Substitutions in an antibody Fv modelled against a PadR family protein

The target was a transcription regulator PadR N-terminal domain-containing protein from Bacillota.

Target sequence: MDKSQMMKGILEGCILKIIDKSETYGYEIVEQLQRYGFADVKEGTLYPLLLRLEKKGLIAATFKPSPLGPKRKYYNLTEPGKEYVAGFYEVWNEVKQTVEEIFSEEAER

Starting Fv, numbered sequentially along each chain: VH: QVQLVQSGAEVKKPGASVKVSCKASGYNFEQHVMHWVRQAPGQGLEWVGWIIPVLDFTFYAQKFRGRVTMTRDTSISTAYMELSRLRSDDTAVYYCARLPAPSEDSDDVEAPWGRGTLVTVSS VL: QAVLTQPPSVSGAPGQRVTISCTGSSSNIGGGEPVHWYQQLPGTAPKLLIYENNKRPSGVPDRFSGSKSGTSASLAITGLQAEDEADYYCQSKDARRPIRVFGGGTQLTVL

Modelled complex:
């Protein structure tokens, strides 16, 4: 089992947090995810997720000029997006603590 | 015209449940977080929680976890707050509200409050 | 649940200046979270008075002003009028958690 498979269902929260840290675009998000160990994430797998997040109203896009090419699509969190990422992190912490507690019970035996 | 219209006052016995409604109009209900805040008689404002209507995603103050459920019906732009296992110290006015959020390119802010729903819990 | 600290009451004569303090901690105001202020007239819902520390919504007179420094915020009311007699609440957000915190409220009396 790799990290990407174990983290299915939480990848959206991670993407939202990356966007929360600074306004960014798809290629940069892919690079950051890969540095965090999501080696299987590529632009082809990321863009459908970004589209879904935008349709849900969690991120908004603006197009900005590029010096040498076409305009680049930049993402920022919306009000719901900021609340969702903070709420997601609290739920993640509760899940993390639950898993740690269960595995500690095995250690006690 | 941005408006939040709440359901009428309720009288309940201890141990019962209450469900308060909040109908939004004049803005896109799904795109804005809805908060619930209560105020006991002669007391201050107490935050209960919020719902993100587009996702049906909620977050509750610790005090209310296990007793409060926030829901919505996006087809009628209505949010709901249900509080169960009522006790006398749940007697309060319950408000739905939008609280201030960053506006991208506008100096105006929309932070409407409902008029409140009095819930009285007495034996 | 965390509460921002406000004086329970303040008073002033018509035409005077009053201030209402709002003290939080490093986990909210001191963590960079904005402060909002509400006016609640007797028998009514709260109404937004100041948002994002020092901004006034349309329709709020410029004699109401807000500021924030460190872990505290302040609401100032100049040219005090009888209609300003109300309860005033500050509100902020936890810096990490998606929770809102209100002040305990301040009753303003106009003498």
């Amino acid at each position: 089992m790799d990290k990407s498979q174990m983290m299915k269902g939480i990848l959206e929260g991670c993407i939202l947090k990356i966007i929360d840290k600074s306004e960014t675009y798809g290629y940069e998000i892919v690079e950051q995810l890969q540095r965090y160990g999501f080696a299987d994430v590529k632009e082809g797998t990321l863009y459908p997720l970004l589209l879904r997040l935008e349709k849900k109203g969690l991120i908004a896009a603006t197009f900005k000029p590029s010096p040498l090419g076409p305009k680049r699509k930049y993402y920022n969190l919306t009000e719901p997006g900021k609340e969702y990422v903070a709420g997601f992190y609290e739920v993640w912490n509760e899940v993390k603590q639950t898993v740690e507690e269960i595995f500690s019970e095995e250690a006690e035996r | 015209q941005v408006q939040l219209v709440q359901s009428g006052a309720e009288v309940k016995k201890p141990g019962a449940s209450v469900k308060v409604s909040c109908k939004a109009s004049g803005y896109n209900f799904e795109q804005h977080v809805m908060h619930w805040v209560r105020q006991a008689p002669g007391q201050g404002l107490e935050w209960v929680g919020w719902i993100i209507p587009v996702l049906d995603f909620t977050f509750y103050a610790q005090k209310f976890r296990g007793r409060v459920t926030m829901t919505r019906d996006t087809s009628i732009s209505t949010a709901y707050m249900e509080l169960s296992r009522l006790r006398s110290d749940d007697t309060a006015v319950y408000y739905c509200a939008r609280l201030p959020a960053p506006s991208e390119d506008s100096d105006d802010v929309e932070a409407p409050w409902g008029r409140g729903t009095l819930v009285t819990v007495s034996s | 649940q965390a509460v921002l600290t406000q004086p329970p009451s303040v008073s002033g004569a018509p035409g005077q200046r009053v201030t209402i303090s709002c003290t939080g901690s490093s986990s909210n105001i001191g963590g960079g979270e904005p402060v909002h202020w509400y006016q609640q007239l007797p028998g009514t819902a709260p109404k937004l008075l100041i948002y994002e520390n020092n901004k006034r919504p349309s329709g709020v007179p410029d004699r109401f002003s807000g500021s924030k420094s460190g872990t505290s915020a302040s609401l100032a009311i100049t040219g005090l009028q009888a209609e300003d007699e109300a309860d005033y609440y500050c509100q902020s957000k936890d810096a990490r958690r998606p929770i809102r915190v209100f002040g305990g409220g301040t009753q303003l009396t106009v003498l």

All structures and effects on binding described here came from computation, and none was measured.

In the first trial, heavy-chain V54E in CDR-H2 was predicted to be beneficial. The valine had rested against target K56, whereas the glutamate only grazed target K55 and K56. No salt bridge appeared, so the contacts alone did not explain the gain, but a negative side chain may have suited the general positive charge around these two helical lysines. The variant became the incumbent, the design on which subsequent substitutions were made and against which they were judged.

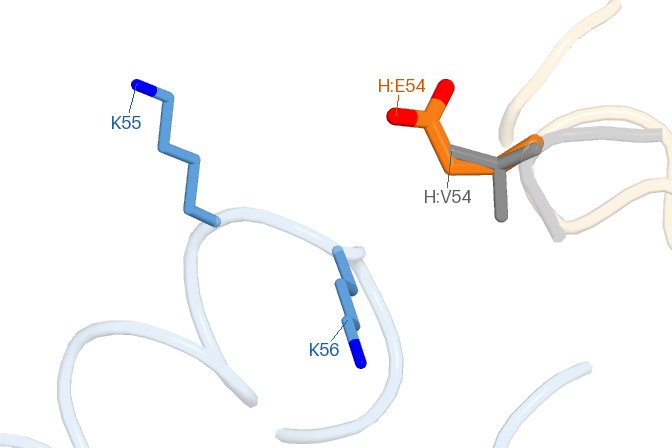
Heavy-chain V54E is shown beside target K55 and K56, with the old side chain in gray, the new one in orange and target residues in blue. In every panel, a dashed line is a polar contact in that particular model; only those that persist from model to model count as bonds in the text.

Heavy-chain H32D, in CDR-H1, came out behind in the prediction. The histidine had formed a hydrogen bond with target E79, and the aspartate instead put a negative charge near that carboxylate, probably repelling it. Elsewhere, heavy-chain W50 lost its hydrogen bond to target E83, while heavy-chain Q31 gained one to the backbone of target K55. The new bond apparently did not make up for the losses, and the histidine was retained.

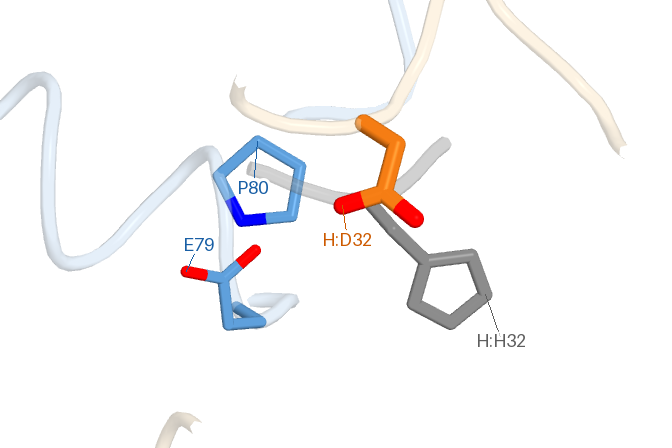
Heavy-chain H32D is shown with target E79 and P80.

With heavy-chain I52L in CDR-H2, the Fv was far less likely to bind, by the model. The isoleucine had fitted against P80, E83 and Y84 along one target helix. The leucine variant could not be placed reliably on the target, so its contacts could not be read. Because the two residues share the same size and hydrophobic character, the result suggested that shape mattered here, perhaps the branch that isoleucine carries next to the backbone. The incumbent was unchanged.

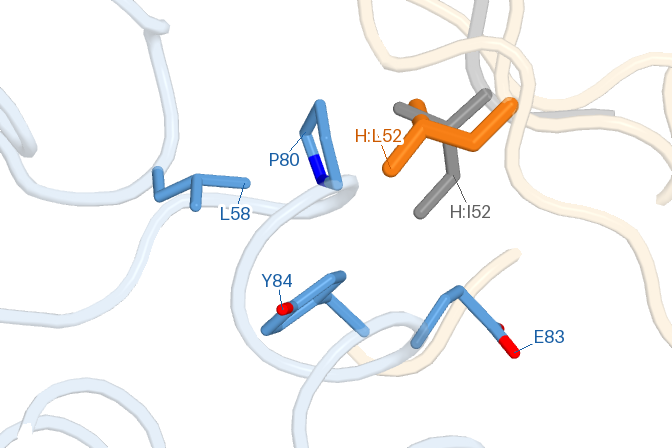
Heavy-chain I52L is shown among target L58, P80, E83 and Y84.

Light-chain P98S, in CDR-L3, was predicted to be severely damaging. In the incumbent, the proline ring lay against target A86 and E90; with serine, the model found no dependable arrangement of the complex. Proline both supplies a nonpolar surface and restricts the backbone, and a small, polar, more flexible serine could have given up either benefit. The substitution was not carried forward.

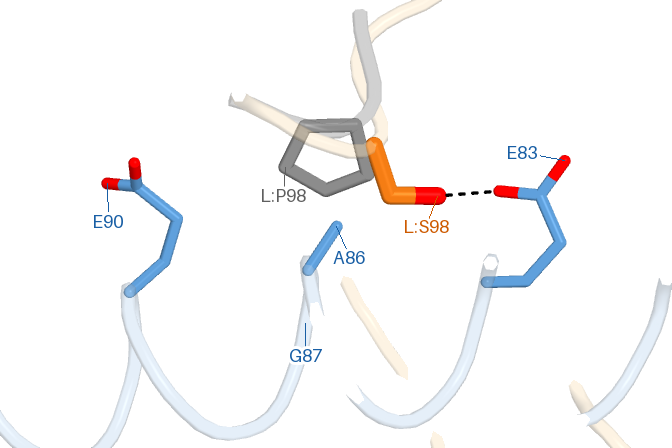
Light-chain P98S is shown with target E83, A86, G87 and E90.

At the neighbouring CDR-L3 position, light-chain R97W came out far behind in the prediction. The arginine had lain along target E90 and formed a salt bridge with it, while the position of the tryptophan variant on the target was uncertain. A rigid, bulky indole was plausibly a poor replacement for a flexible side chain whose polar tip could reach the carboxylate. The incumbent kept its arginine.

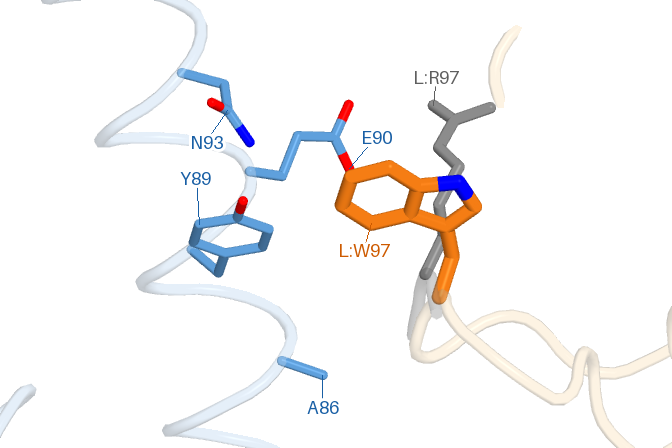
Light-chain R97W is shown near target A86, Y89, E90 and N93.

Heavy-chain H32Y, in CDR-H1, was predicted to be neutral. The histidine's hydrogen bond to target E79 gave way to glancing contact between the tyrosine and target E79 and P80. That bond therefore seemed dispensable, which suggested that the earlier aspartate had been penalized more for its charge than for removing the histidine. With no gain to show, tyrosine was not adopted.

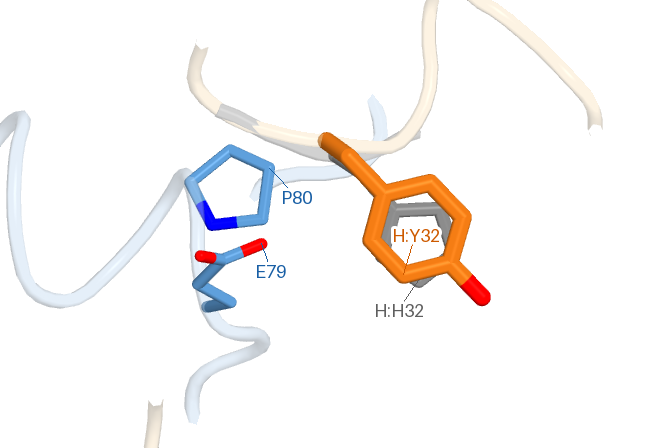
Heavy-chain H32Y is shown beside target E79 and P80.

The CDR-L3 substitution light-chain R97D was predicted to be deleterious. In place of the arginine's salt bridge and close contact with target E90, it left two carboxylates near each other. Turning an attraction into a repulsion was the likely cost, much as when aspartate had approached target E79. The incumbent again stood.

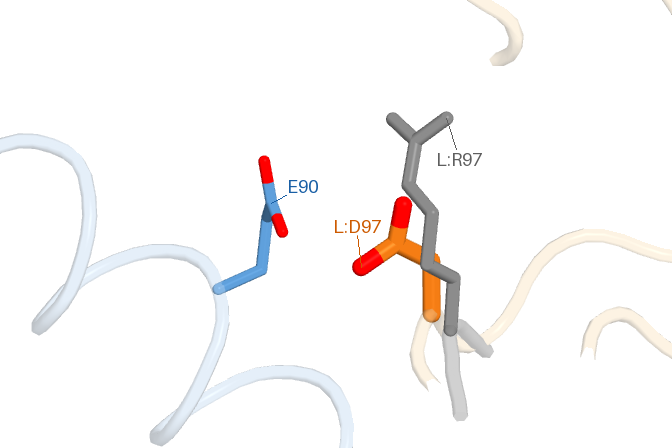
Light-chain R97D is shown with target E90.

By the model, heavy-chain F59N in CDR-H2 made the Fv much less likely to bind. The phenylalanine had covered target G87 and E90, and no trustworthy complex was obtained with asparagine. A glycine leaves a shallow patch of exposed backbone on a helix, over which a flat aromatic ring can lie. A short polar amide probably could not provide the same cover, and phenylalanine was kept.

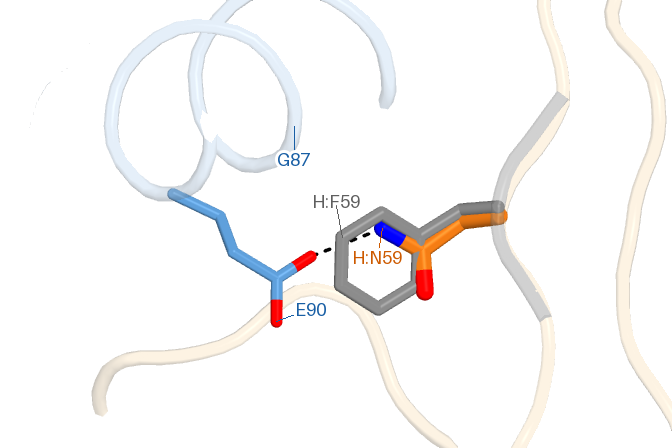
Heavy-chain F59N is shown next to target G87 and E90.

Heavy-chain Q31Y, in CDR-H1, was predicted to be tolerated, with no clear change from the incumbent. The glutamine had only brushed target P80, whereas the tyrosine settled against G57 in a target loop. The added contact brought no evident advantage, suggesting that this position contributed little with either residue. The substitution was set aside.

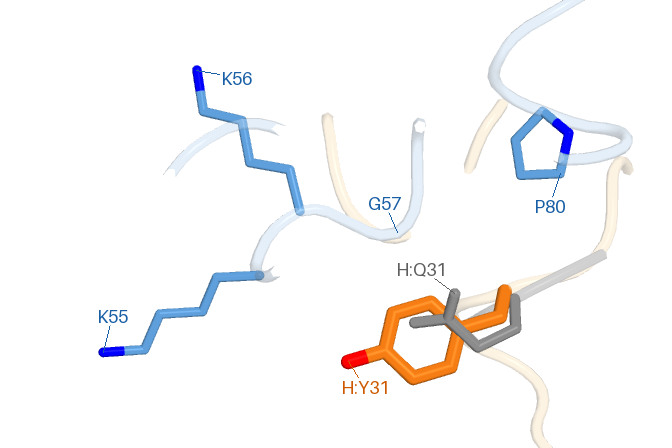
Heavy-chain Q31Y is shown with target K55, K56, G57 and P80.

In CDR-H2, heavy-chain F57M was predicted to be harmful. Both the old and the new side chain contacted target Y84 and G87, so a change of partners did not account for the outcome. One possibility was that a rigid aromatic ring matched the tyrosine and the flat surface over the glycine better than a narrow, flexible thioether did. Phenylalanine remained in the incumbent.

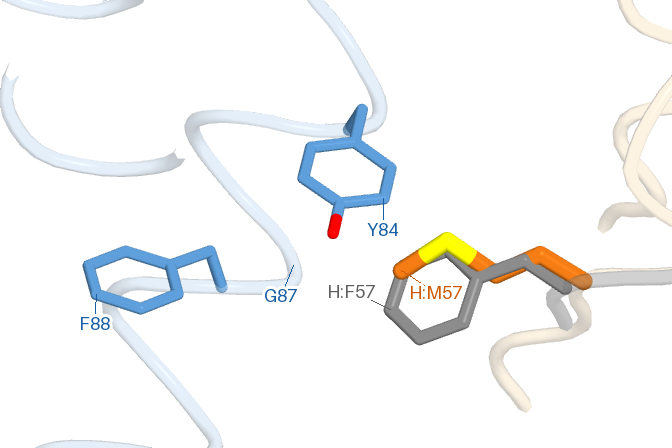
Heavy-chain F57M is shown beside target Y84, G87 and F88.

Heavy-chain L55V, in the same loop, came out ahead in the prediction. The leucine had touched target K56, L58 and Y84; the shorter valine kept K56 and Y84 but no longer reached L58. Meanwhile, heavy-chain F57 gained a contact with target V91. The smaller side chain may have let the loop settle so that the nearby phenylalanine extended further along the helix. This variant, carrying heavy-chain V54E and L55V, became the incumbent.

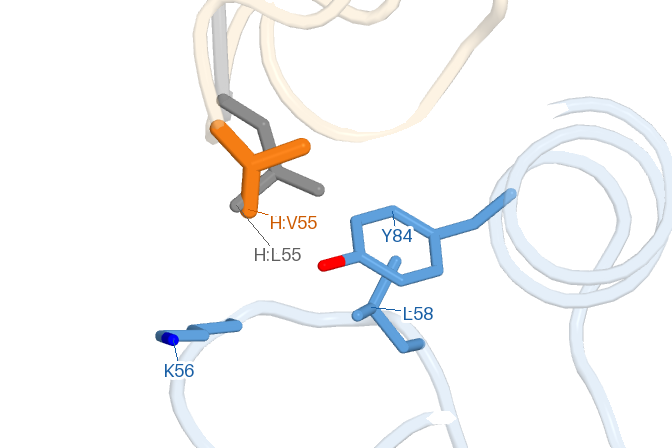
Heavy-chain L55V is shown with target K56, L58 and Y84.

Heavy-chain E104Q, in CDR-H3, came out level with the incumbent in the prediction. Neither the glutamate nor the glutamine made lasting contact with the target, which was consistent with the charge mattering little at this position. A hydrogen bond appeared between the backbone of heavy-chain V33 and target E79, but without a discernible benefit. The glutamate was left in place.

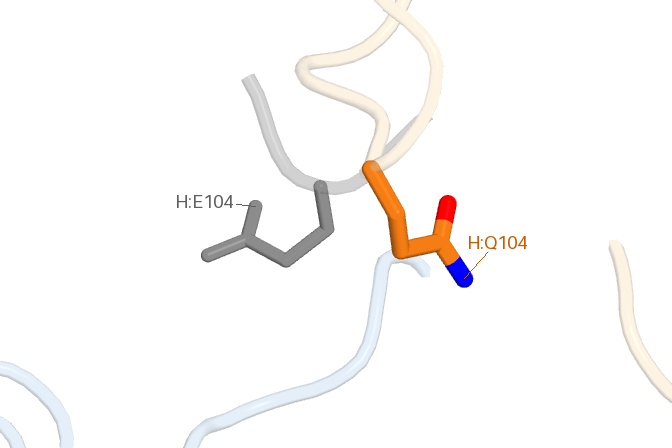
Heavy-chain E104Q is shown with the old binder laid onto the new pose and no target residue near enough to be drawn.

Light-chain R100P, in CDR-L3, was predicted to be strongly deleterious. The arginine had formed a salt bridge with target E83, whereas the proline had no persistent contact with the target. Heavy-chain W50 also lost its hydrogen bond to the same glutamate, which was thus deprived of a polar partner from each chain. This probably accounted for much of the penalty, although proline might also have distorted the loop. The variant was discarded.

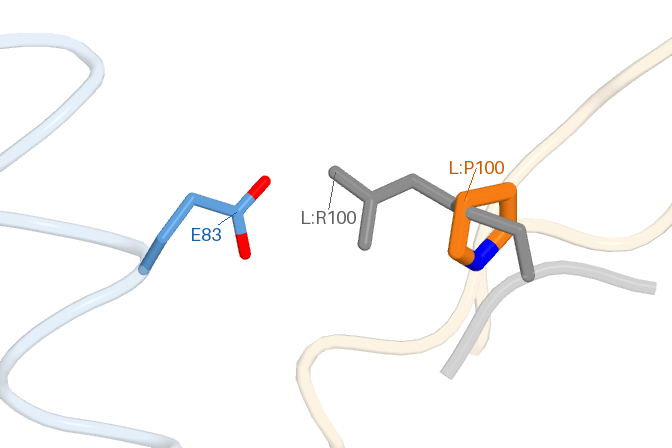
Light-chain R100P is shown with target E83.

Light-chain R97Q, also in CDR-L3, was predicted to be harmless, though no improvement. The glutamine stayed against target E90 and replaced the salt bridge with a hydrogen bond. Read alongside the tryptophan and aspartate variants, this suggested that the position needed a flexible hydrogen-bond donor for the carboxylate more than it needed a positive charge. The incumbent retained arginine.

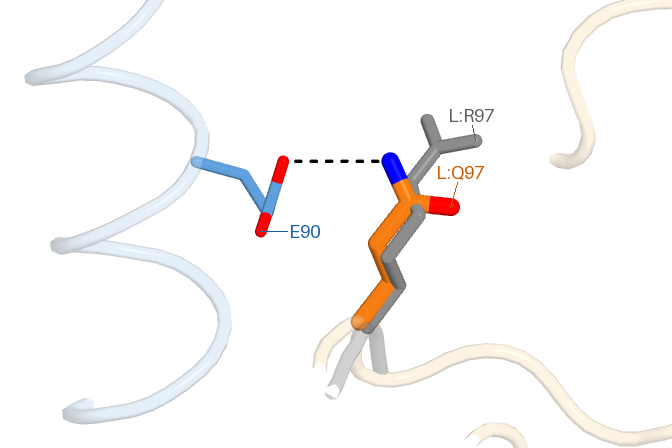
Light-chain R97Q is shown beside target E90.

The prediction for heavy-chain A101H, in CDR-H3, was neutral. Alanine and histidine each rested against target E79, and the imidazole added no hydrogen bond. The site appeared to have room for a larger side chain without rewarding this one, and alanine was kept.

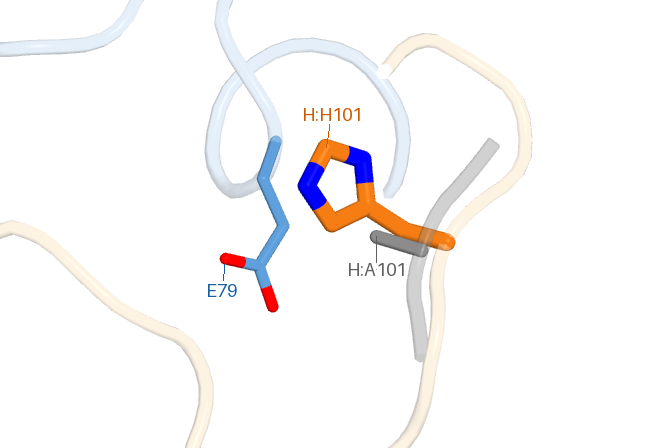
Heavy-chain A101H is shown next to target E79.

With light-chain R100H in CDR-L3, the Fv was more likely to bind, by the model. The salt bridge to target E83 became a hydrogen bond, and heavy-chain F57 gained a contact with target F88. Unlike proline, histidine preserved a polar partner for the glutamate, and its more compact side chain may have allowed the Fv to sit more snugly on the helix. The substitution joined the two heavy-chain changes in a new incumbent.

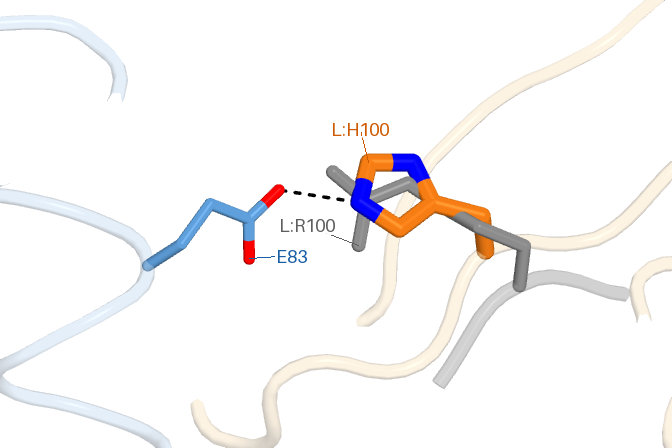
Light-chain R100H is shown with target E83.

Heavy-chain F57P, in CDR-H2, was predicted to be highly damaging. The phenylalanine by then spanned target Y84, G87, F88 and V91, of which proline reached only Y84, and light-chain P98 also lost its contact with target E90. As with methionine, the result pointed to a need for a broad aromatic surface, and proline's backbone constraint may have added to the cost. The substitution was not kept.

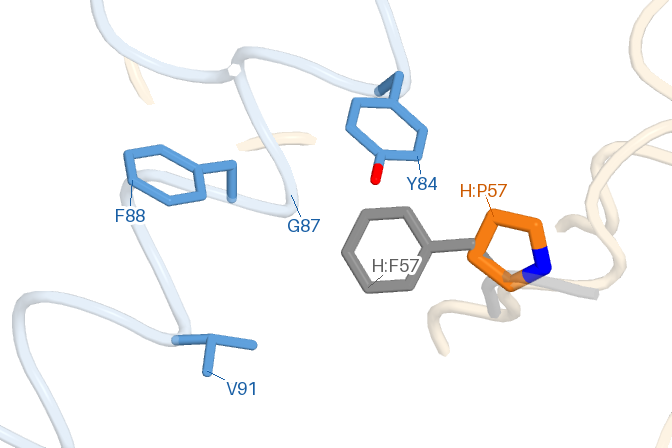
Heavy-chain F57P is shown among target Y84, G87, F88 and V91.

The best design overall carried heavy-chain V54E, heavy-chain L55V and light-chain R100H. It came out far ahead of the starting Fv in the prediction, and its interface was modelled with confidence.

Final Fv: VH: QVQLVQSGAEVKKPGASVKVSCKASGYNFEQHVMHWVRQAPGQGLEWVGWIIPEVDFTFYAQKFRGRVTMTRDTSISTAYMELSRLRSDDTAVYYCARLPAPSEDSDDVEAPWGRGTLVTVSS VL: QAVLTQPPSVSGAPGQRVTISCTGSSSNIGGGEPVHWYQQLPGTAPKLLIYENNKRPSGVPDRFSGSKSGTSASLAITGLQAEDEADYYCQSKDARRPIHVFGGGTQLTVL

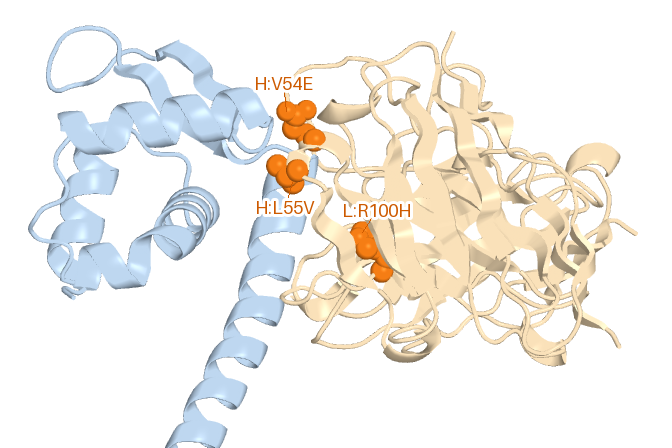
The whole final complex is shown with the target in pale blue, the binder in pale orange and the side chains that differ from the start as orange spheres.

Taken together, the predictions favored a binder that laid closely fitting nonpolar side chains along the target helix from P80 to V91. The positions that appeared to carry this surface were heavy-chain I52, against target P80, E83 and Y84; the aromatic heavy-chain F57, across target Y84, G87, F88 and V91; the aromatic heavy-chain F59, against target E90; and light-chain P98, against target A86, G87 and E90. Beside target K56, they preferred glutamate to valine at heavy-chain position 54 and the compact valine to leucine at heavy-chain position 55.

The predictions also favored hydrogen-bond donors, not necessarily charged ones, opposite target E83 and E90. Target E83 was best served by histidine at light-chain position 100 together with heavy-chain W50, and target E90 by arginine or glutamine at light-chain position 97. Heavy-chain framework residue R65 formed a salt bridge with target E94, although neither it nor heavy-chain W50 was varied. The substitutions tried at heavy-chain positions 31, 101 and 104 made little difference. The changes to avoid, by the model, were acidic residues facing target E79 or E90, a bulky aromatic ring at light-chain position 97, proline in place of heavy-chain F57 or the light-chain partner of target E83, and reshaping of the central nonpolar contacts, even by an exchange as modest as isoleucine to leucine.